# Editing a nanobody against an SgcJ/EcaC family oxidoreductase

The target was an SgcJ/EcaC family oxidoreductase from a Betaproteobacteria bacterium.

Target sequence: MSAFREALGRHLLAIEERDLDALAATVAPDGVLLVMADGRLVRSTEEFLRTHREWFAMKNWRLEVKPVHVYESAALGVALLHLEYREHPPDRPPTRQLSLLTLVFQNRNGKWLMFQDQNTPIQK

Starting nanobody, numbered sequentially along the chain: QVQLVESGGGLVQAGGSLRLSCAASGFTLSSLNNRWYRQAPGKEREWVAAIDIYEDEIYYADSVKGRFTISRDNAKNTVYLQMNSLKPEDTAVYYCNVERRFSPFSYEDYWGQGTQVTVSA

Structure prediction before any mutation:
């Protein structure tokens, strides 16, 4: 397993375990670009982590992840992932959202860090 | 610009049926989670039925299972609630709700104005 794929695995596991410190260790500390489905941008690692902290504090969700495509070069790793997101809060109906997530990692002196996160909702 | 308009409410005797409609403009309902809620006098608003954007999963509150059916007509951009075997405790204002998600962290809710359903004994 390549160093990129190991970093990708640690990133996804941190989300599954709701471990913000582990997530932060896989993310570029000097800036991340989050591209939202409506075109809004989050341009800072601090804001990226703050929104994930809020999300990780929620208890009534689960995420299933399936790889669709993985591309790797010496400098960049790109993962396209199929996400199935479910919430079952006690006071709202269950929800399901399917989406494609693109994560881009950069090789920084042998350390692979995620610096772009892009969400595309799947519509019927 | 963006609107949800409920219709089909009214007065009905217990055991009767009604069909509620929610017509949307400014949205495509098939790209959104669609829900019906209701609020009886003096009670909190509660969800009743939901259909996801994929039409594969449909949920009902226990109090209405087997009596109510949610459906969607994508060509008319309209969601329905077929209500059968109505009981006086079903008396409420019924609301159409849609949820649009952009990511696990970001979503918006939109609500209609509501339609009154009154079930007499």
């Amino acid at each position: 397993m390549s160093a990129f794929r190991e970093a990708l695995g640690r990133h996804l596991l941190a989300i599954e375990e709701r471990d913000l410190d582990a997530l932060a260790a896989t993310v570029a500390p000097d800036g991340v670009l989050l591209v939202m489905a409506d075109g809004r941008l989050v341009r800072s690692t601090e804001e990226f982590l703050r929104t994930h902290r809020e999300w990780f504090a929620m208890k009534n969700w689960r995420l299933e992840v399936k790889p669709v495509h993985v591309y790797e070069s010496a400098a960049l790793g790109v993962a396209l992932l199929h996400l199935e997101y479910r919430e079952h809060p006690p006071d709202r109906p269950p929800t399901r959202q399917l989406s494609l997530l693109t994560l881009v990692f950069q090789n920084r002196n042998g350390k692979w860090l995620m610096f772009q996160d892009q969400n595309t909702p799947i519509q019927k | 610009q963006v609107q949800l308009v409920e219709s089909g409410g009214g007065l009905v005797q217990a055991g009767g049926s009604l069909r509620l409609s929610c017509a949307a403009s400014g949205f495509t309902l098939s790209s959104l989670n669609n829900r019906w809620y209701r609020q009886a006098p003096g009670k909190e608003r509660e969800w009743v039925a939901a259909i996801d954007i994929y039409e594969d999963e449909i949920y009902y509150a226990d109090s209405v299972k087997g009596r109510f059916t949610i459906s969607r007509d994508n060509a008319k951009n309209t969601v329905y609630l077929q209500m059968n075997s109505l009981k006086p405790e079903d008396t409420a204002v019924y609301y159409c709700n849609v949820e649009r998600r952009f990511s696990p962290f970001s979503y918006e809710d939109y609500w209609g104005q509501g339609t009154q359903v009154t079930v007499s004994a």

All structures and binding outcomes here are computational predictions, and none was measured.

## The CDR3 loop and CDR2

The first step, P104W in the binder's CDR3, left predicted affinity about the same. Proline had rested against the target's W55 and Y85. The larger tryptophan also reached L83 and N119, but binder F102 lost touch with target A37 and binder Y54 lost a hydrogen bond, perhaps cancelling the benefit. The starting design remained the current lead.

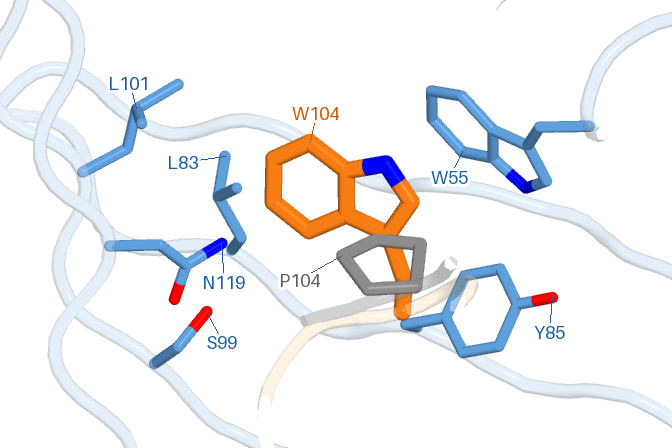
P104W near target W55, L83, Y85 and N119, with the old side chain gray, the new one orange and target residues blue. The close-ups each come from a single predicted structure, whose polar contacts are dashed; the text goes by what most predictions agree on, which may be fewer bonds.

Step 2 combined I53F in CDR2 with F102L and S106E in CDR3, and the calculation showed no clear preference. F53 lay against target P121 through Q123, L102 traded packing on target A37 for M36, and E106 only grazed the surface. Meanwhile, binder D52 lost its salt bridge to target R96. None of the edits was kept.

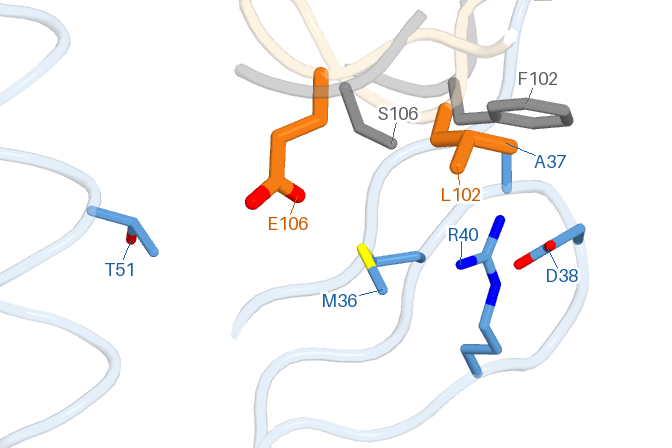
F102L and S106E beside target M36, A37, D38 and R40.

Making Y54V, E99Y and F102L together brought a large predicted loss. The binder's Y54 had lain along target R96 through L98 and hydrogen-bonded to the backbone of L98 and I122, which a short valine could hardly reproduce. With no reliable pose and three edits, however, the blame could not be assigned.

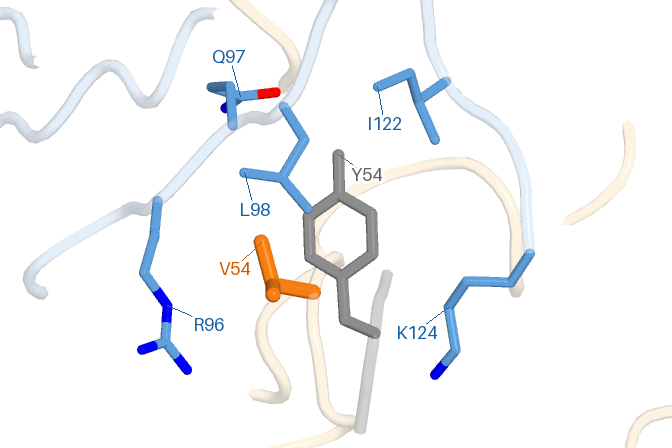
Y54V near target R96, Q97, L98 and I122.

## The target's surface around R92

On its own, E99F in CDR3 was disfavored by the calculation. The glutamate had formed a salt bridge with target R92, which also lay near the binder's positive R35 and R101. Removing a negative charge from that cluster may have been the cost, though the variant could not be placed confidently.

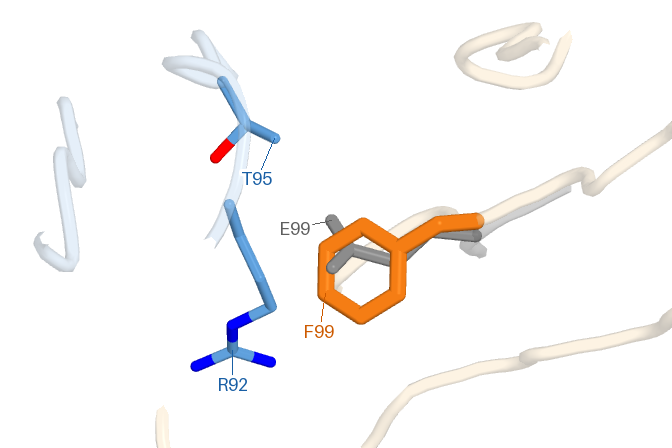
E99F near target R92 and T95.

Step 5, R35K in CDR1 with R101K and P104L in CDR3, was predicted to destabilize the complex greatly. R35 had leaned on target P93, R101 had paired with target E87, and P104 had touched target W55 and Y85. Lysine keeps arginine's charge but lacks its flat, multi-donor tip. No dependable pose emerged to show which edit mattered.

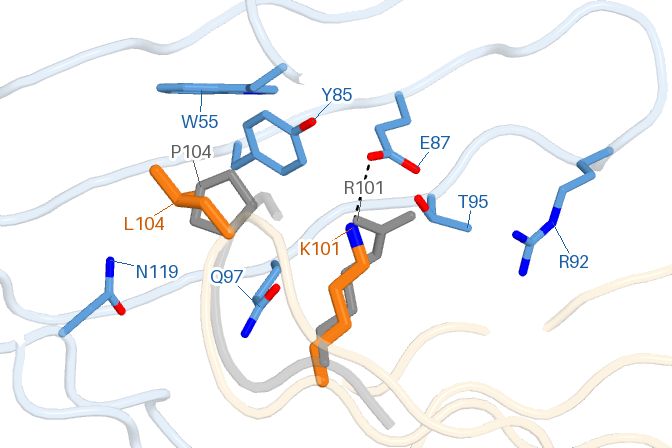
R101K and P104L near target W55, Y85, E87 and R92.

## CDR1 and the contacts around target A37

L32Y and N34P in CDR1, together with S106E, produced a predicted gain. Neither CDR1 position touched the target steadily, before or after. Where serine had barely reached, E106 packed on target M36 and hydrogen-bonded to the backbone of A37, while binder F102 gained contact with target Q97 and S99. Salt bridges from binder E57 to target R96 and binder R101 to target E87 disappeared.

Since S106E had made no such bond in step 2, the CDR1 edits may have helped shape the loops, but no single edit could be credited. This variant became the current lead.

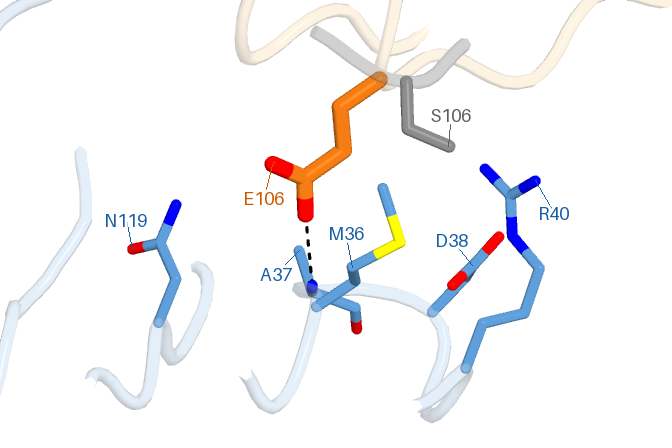
S106E beside target M36, A37 and R40.

With A50M and E57A in CDR2 and F102Q in CDR3, predicted affinity was far lower, and the pose was uncertain. Small A50 had sat against target P93, E57 had paired with target R86, and F102 had nestled among target A37, Q97, S99 and P121. Crowding, a lost charge pair or a missing ring could each have contributed.

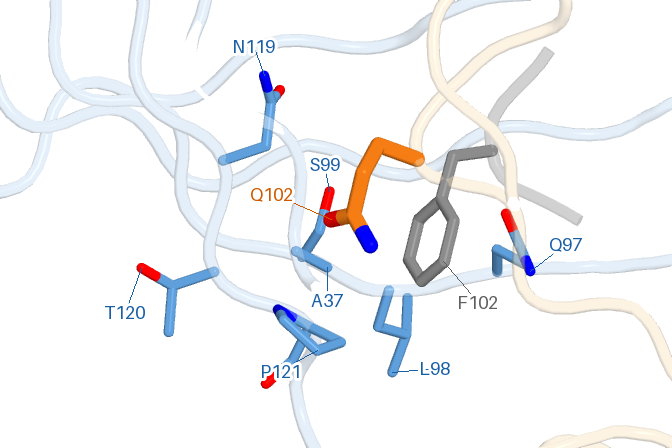
F102Q among target A37, Q97, S99 and P121.

Step 8 made F102L, E106T and Y107A, which the calculation disfavored. Leucine only brushed target A37 and D38, and the shorter threonine lost the glutamate's contacts with target M36 and A37. Position 107 had no steady contact either way. A looser CDR3 seemed the likely cause, even though binder R101 regained target E87.

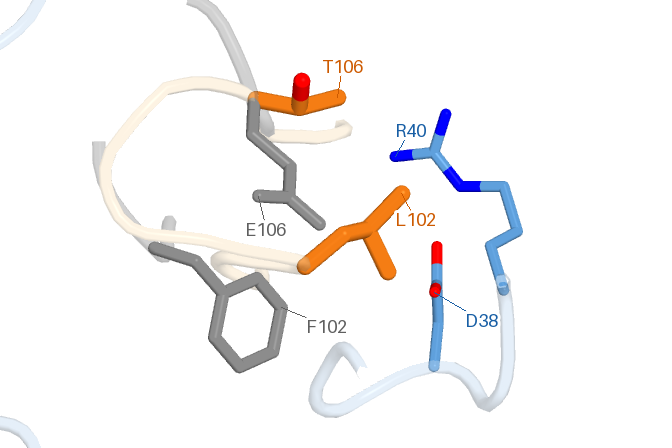
F102L and E106T near target D38 and R40, with the old binder laid onto the new pose.

## Around target W55 and P93

D56P in CDR2, with S103I and E108D in CDR3, was predicted to destabilize the complex. Isoleucine added target Y85 to the serine's contact with W55, and D108 no longer sat close to the like-charged target D38. However, proline gave up the salt bridge from D56 to target R96, and binder F102 slipped off target Q97 and S99. Those losses may have outweighed the additions.

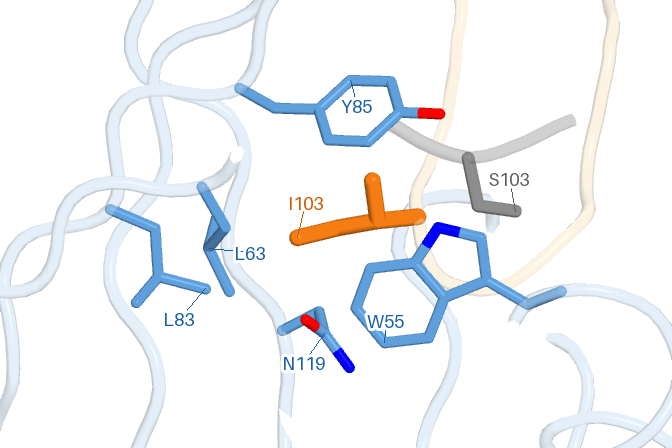
S103I beside target W55 and Y85.

The single edit R35P lowered predicted affinity. Both residues packed on target P93, so that contact did not explain the result. Binder R101 lost its packing on target Y85 and T95, suggesting an indirect effect, perhaps because proline suits a β-strand poorly.

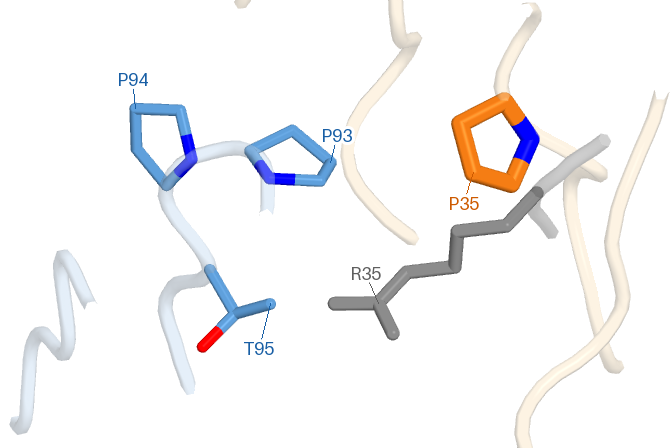
R35P beside target P93, P94 and T95.

F105H, in CDR3, came out as a predicted loss. Phenylalanine had lain against the target's helix at E54 and W55, and against M58. Histidine settled instead among target L34, M36, T51 and H52, hydrogen-bonding to T51. The new bond apparently did not make up for losing a hydrophobic ring against W55.

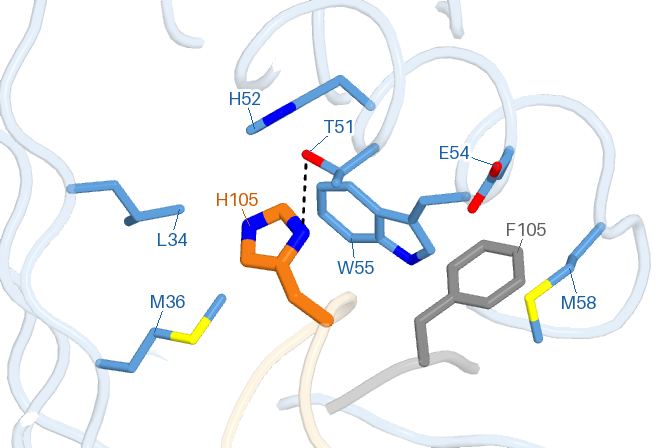
F105H among target M36, T51, H52, W55 and M58.

## The target strand through R96

Step 13's predecessor in this region, step 12, combined Y54R, E99S and R101N and was strongly disfavored by the calculation. It put a positive charge where the tyrosine had packed on target R96, and shortened the arginine that had rested on target Y85 and T95. E99 had only marginal contacts in the current lead. Without a credible pose, repulsion and lost packing remained guesses.

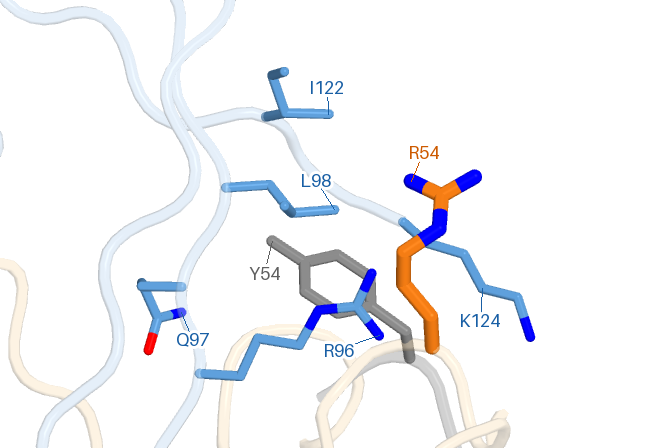
Y54R near target R96, Q97, L98 and K124.

For S31A and N33Y in CDR1 plus D56R in CDR2, the predicted loss was large. S31 and N33 had only skimmed the target, whereas D56 had paired with target R96. Reversing that charge plausibly caused repulsion, though the bulky tyrosine could also have interfered, and no trustworthy pose was found.

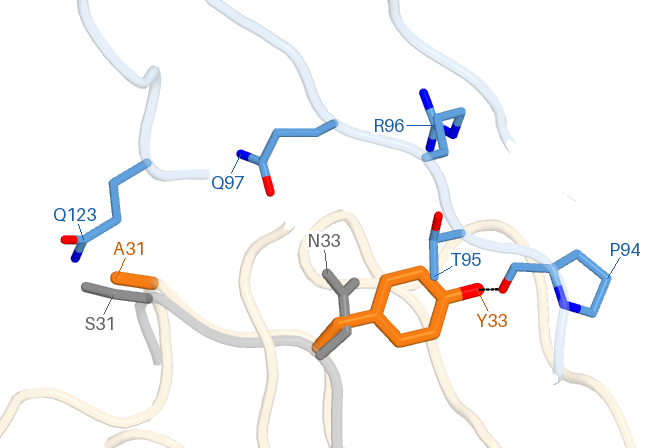
S31A and N33Y near target T95, R96, Q97 and Q123.

D52E, alone in CDR2, was predicted to stabilize the complex. Aspartate had already formed a salt bridge with target R96. Glutamate kept it and, being one carbon longer, also packed against the arginine, while binder R100 gained contact with target P121. The extra reach probably improved the fit, and the edit joined the current lead.

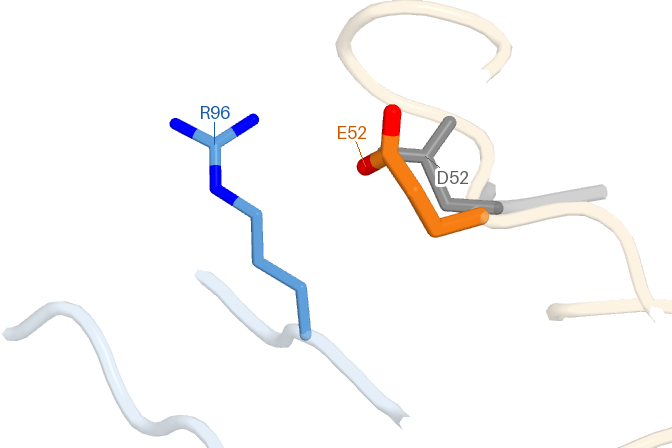
D52E beside target R96.

R100N in CDR3 made little difference to predicted affinity and was not kept. Asparagine still touched target Q97 but no longer reached P121. Binder N33 and R101 gained hydrogen bonds to target Q97, while binder E55 lost its salt bridge to target R96, in what looked like an even trade.

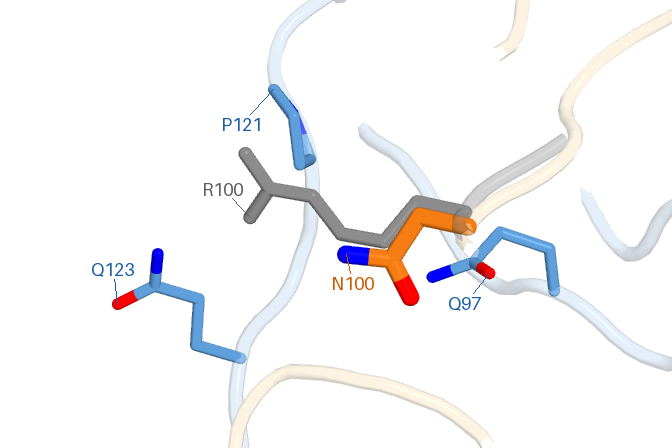
R100N near target Q97 and P121.

N33D, E99F and F102L together gave lower predicted affinity. Aspartate lost the asparagine's hydrogen bond to the backbone of target R96, possibly because it lacks a side-chain donor. F99 packed on target T95, while L102 held target A37 and P121 but stopped packing on Q97 and S99. The edits' separate effects were unresolved.

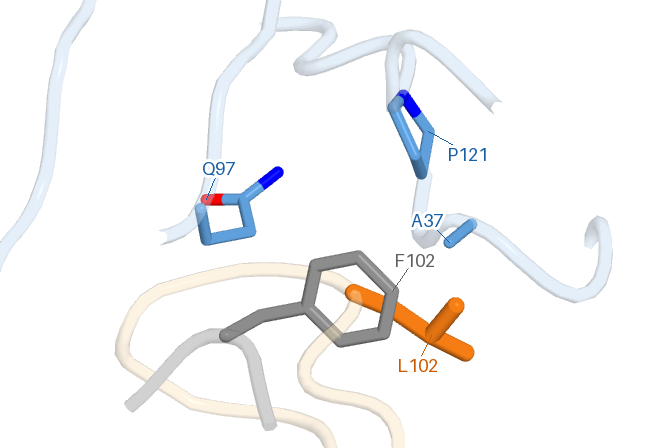
F102L near target A37, Q97 and P121, with the old binder laid onto the new pose.

## What the target wants from a binder

The best design came from step 14 and carried L32Y, N34P, D52E and S106E. The calculation favored it by a wide margin over the start, with moderate confidence in its interface.

Final sequence: QVQLVESGGGLVQAGGSLRLSCAASGFTLSSYNPRWYRQAPGKEREWVAAIEIYEDEIYYADSVKGRFTISRDNAKNTVYLQMNSLKPEDTAVYYCNVERRFSPFEYEDYWGQGTQVTVSA

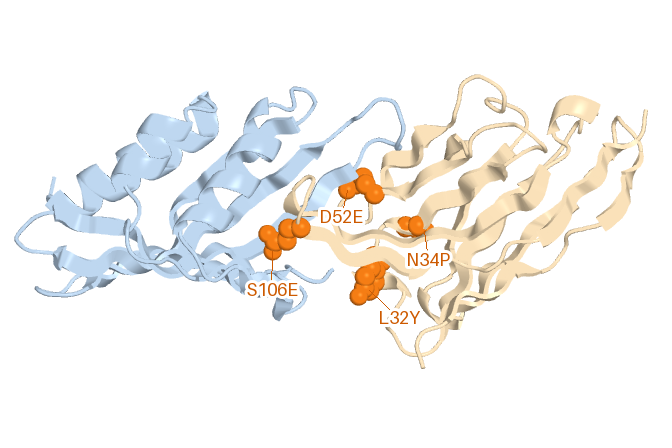
The final complex, with the target pale blue, the binder pale orange and side chains that differ from the start as orange spheres.

The predictions favor an acidic CDR2 facing target R96 and K124, with glutamate preferred to aspartate at binder position 52. Beside it, binder Y54 supplied a ring and hydrogen bonds along the target's strand, while binder R35, W47, A50 and Y59 covered the target's R92 to P94 loop.

In CDR3, they favor phenylalanine at 105 against target W55. They also favor, on evidence from combined edits, phenylalanine at 102 between target A37 and P121, and glutamate at 106 reaching the A37 backbone, accompanied by binder Y32 and P34. Binder positions 100 and 104 each tolerated a substitution.

The calculations argue against proline at binder position 35, histidine at 105 and aromatic residues at 99, and less directly against positive charges facing target R96. Extra contacts alone did not reliably raise predicted affinity, since they often came at the expense of existing ones.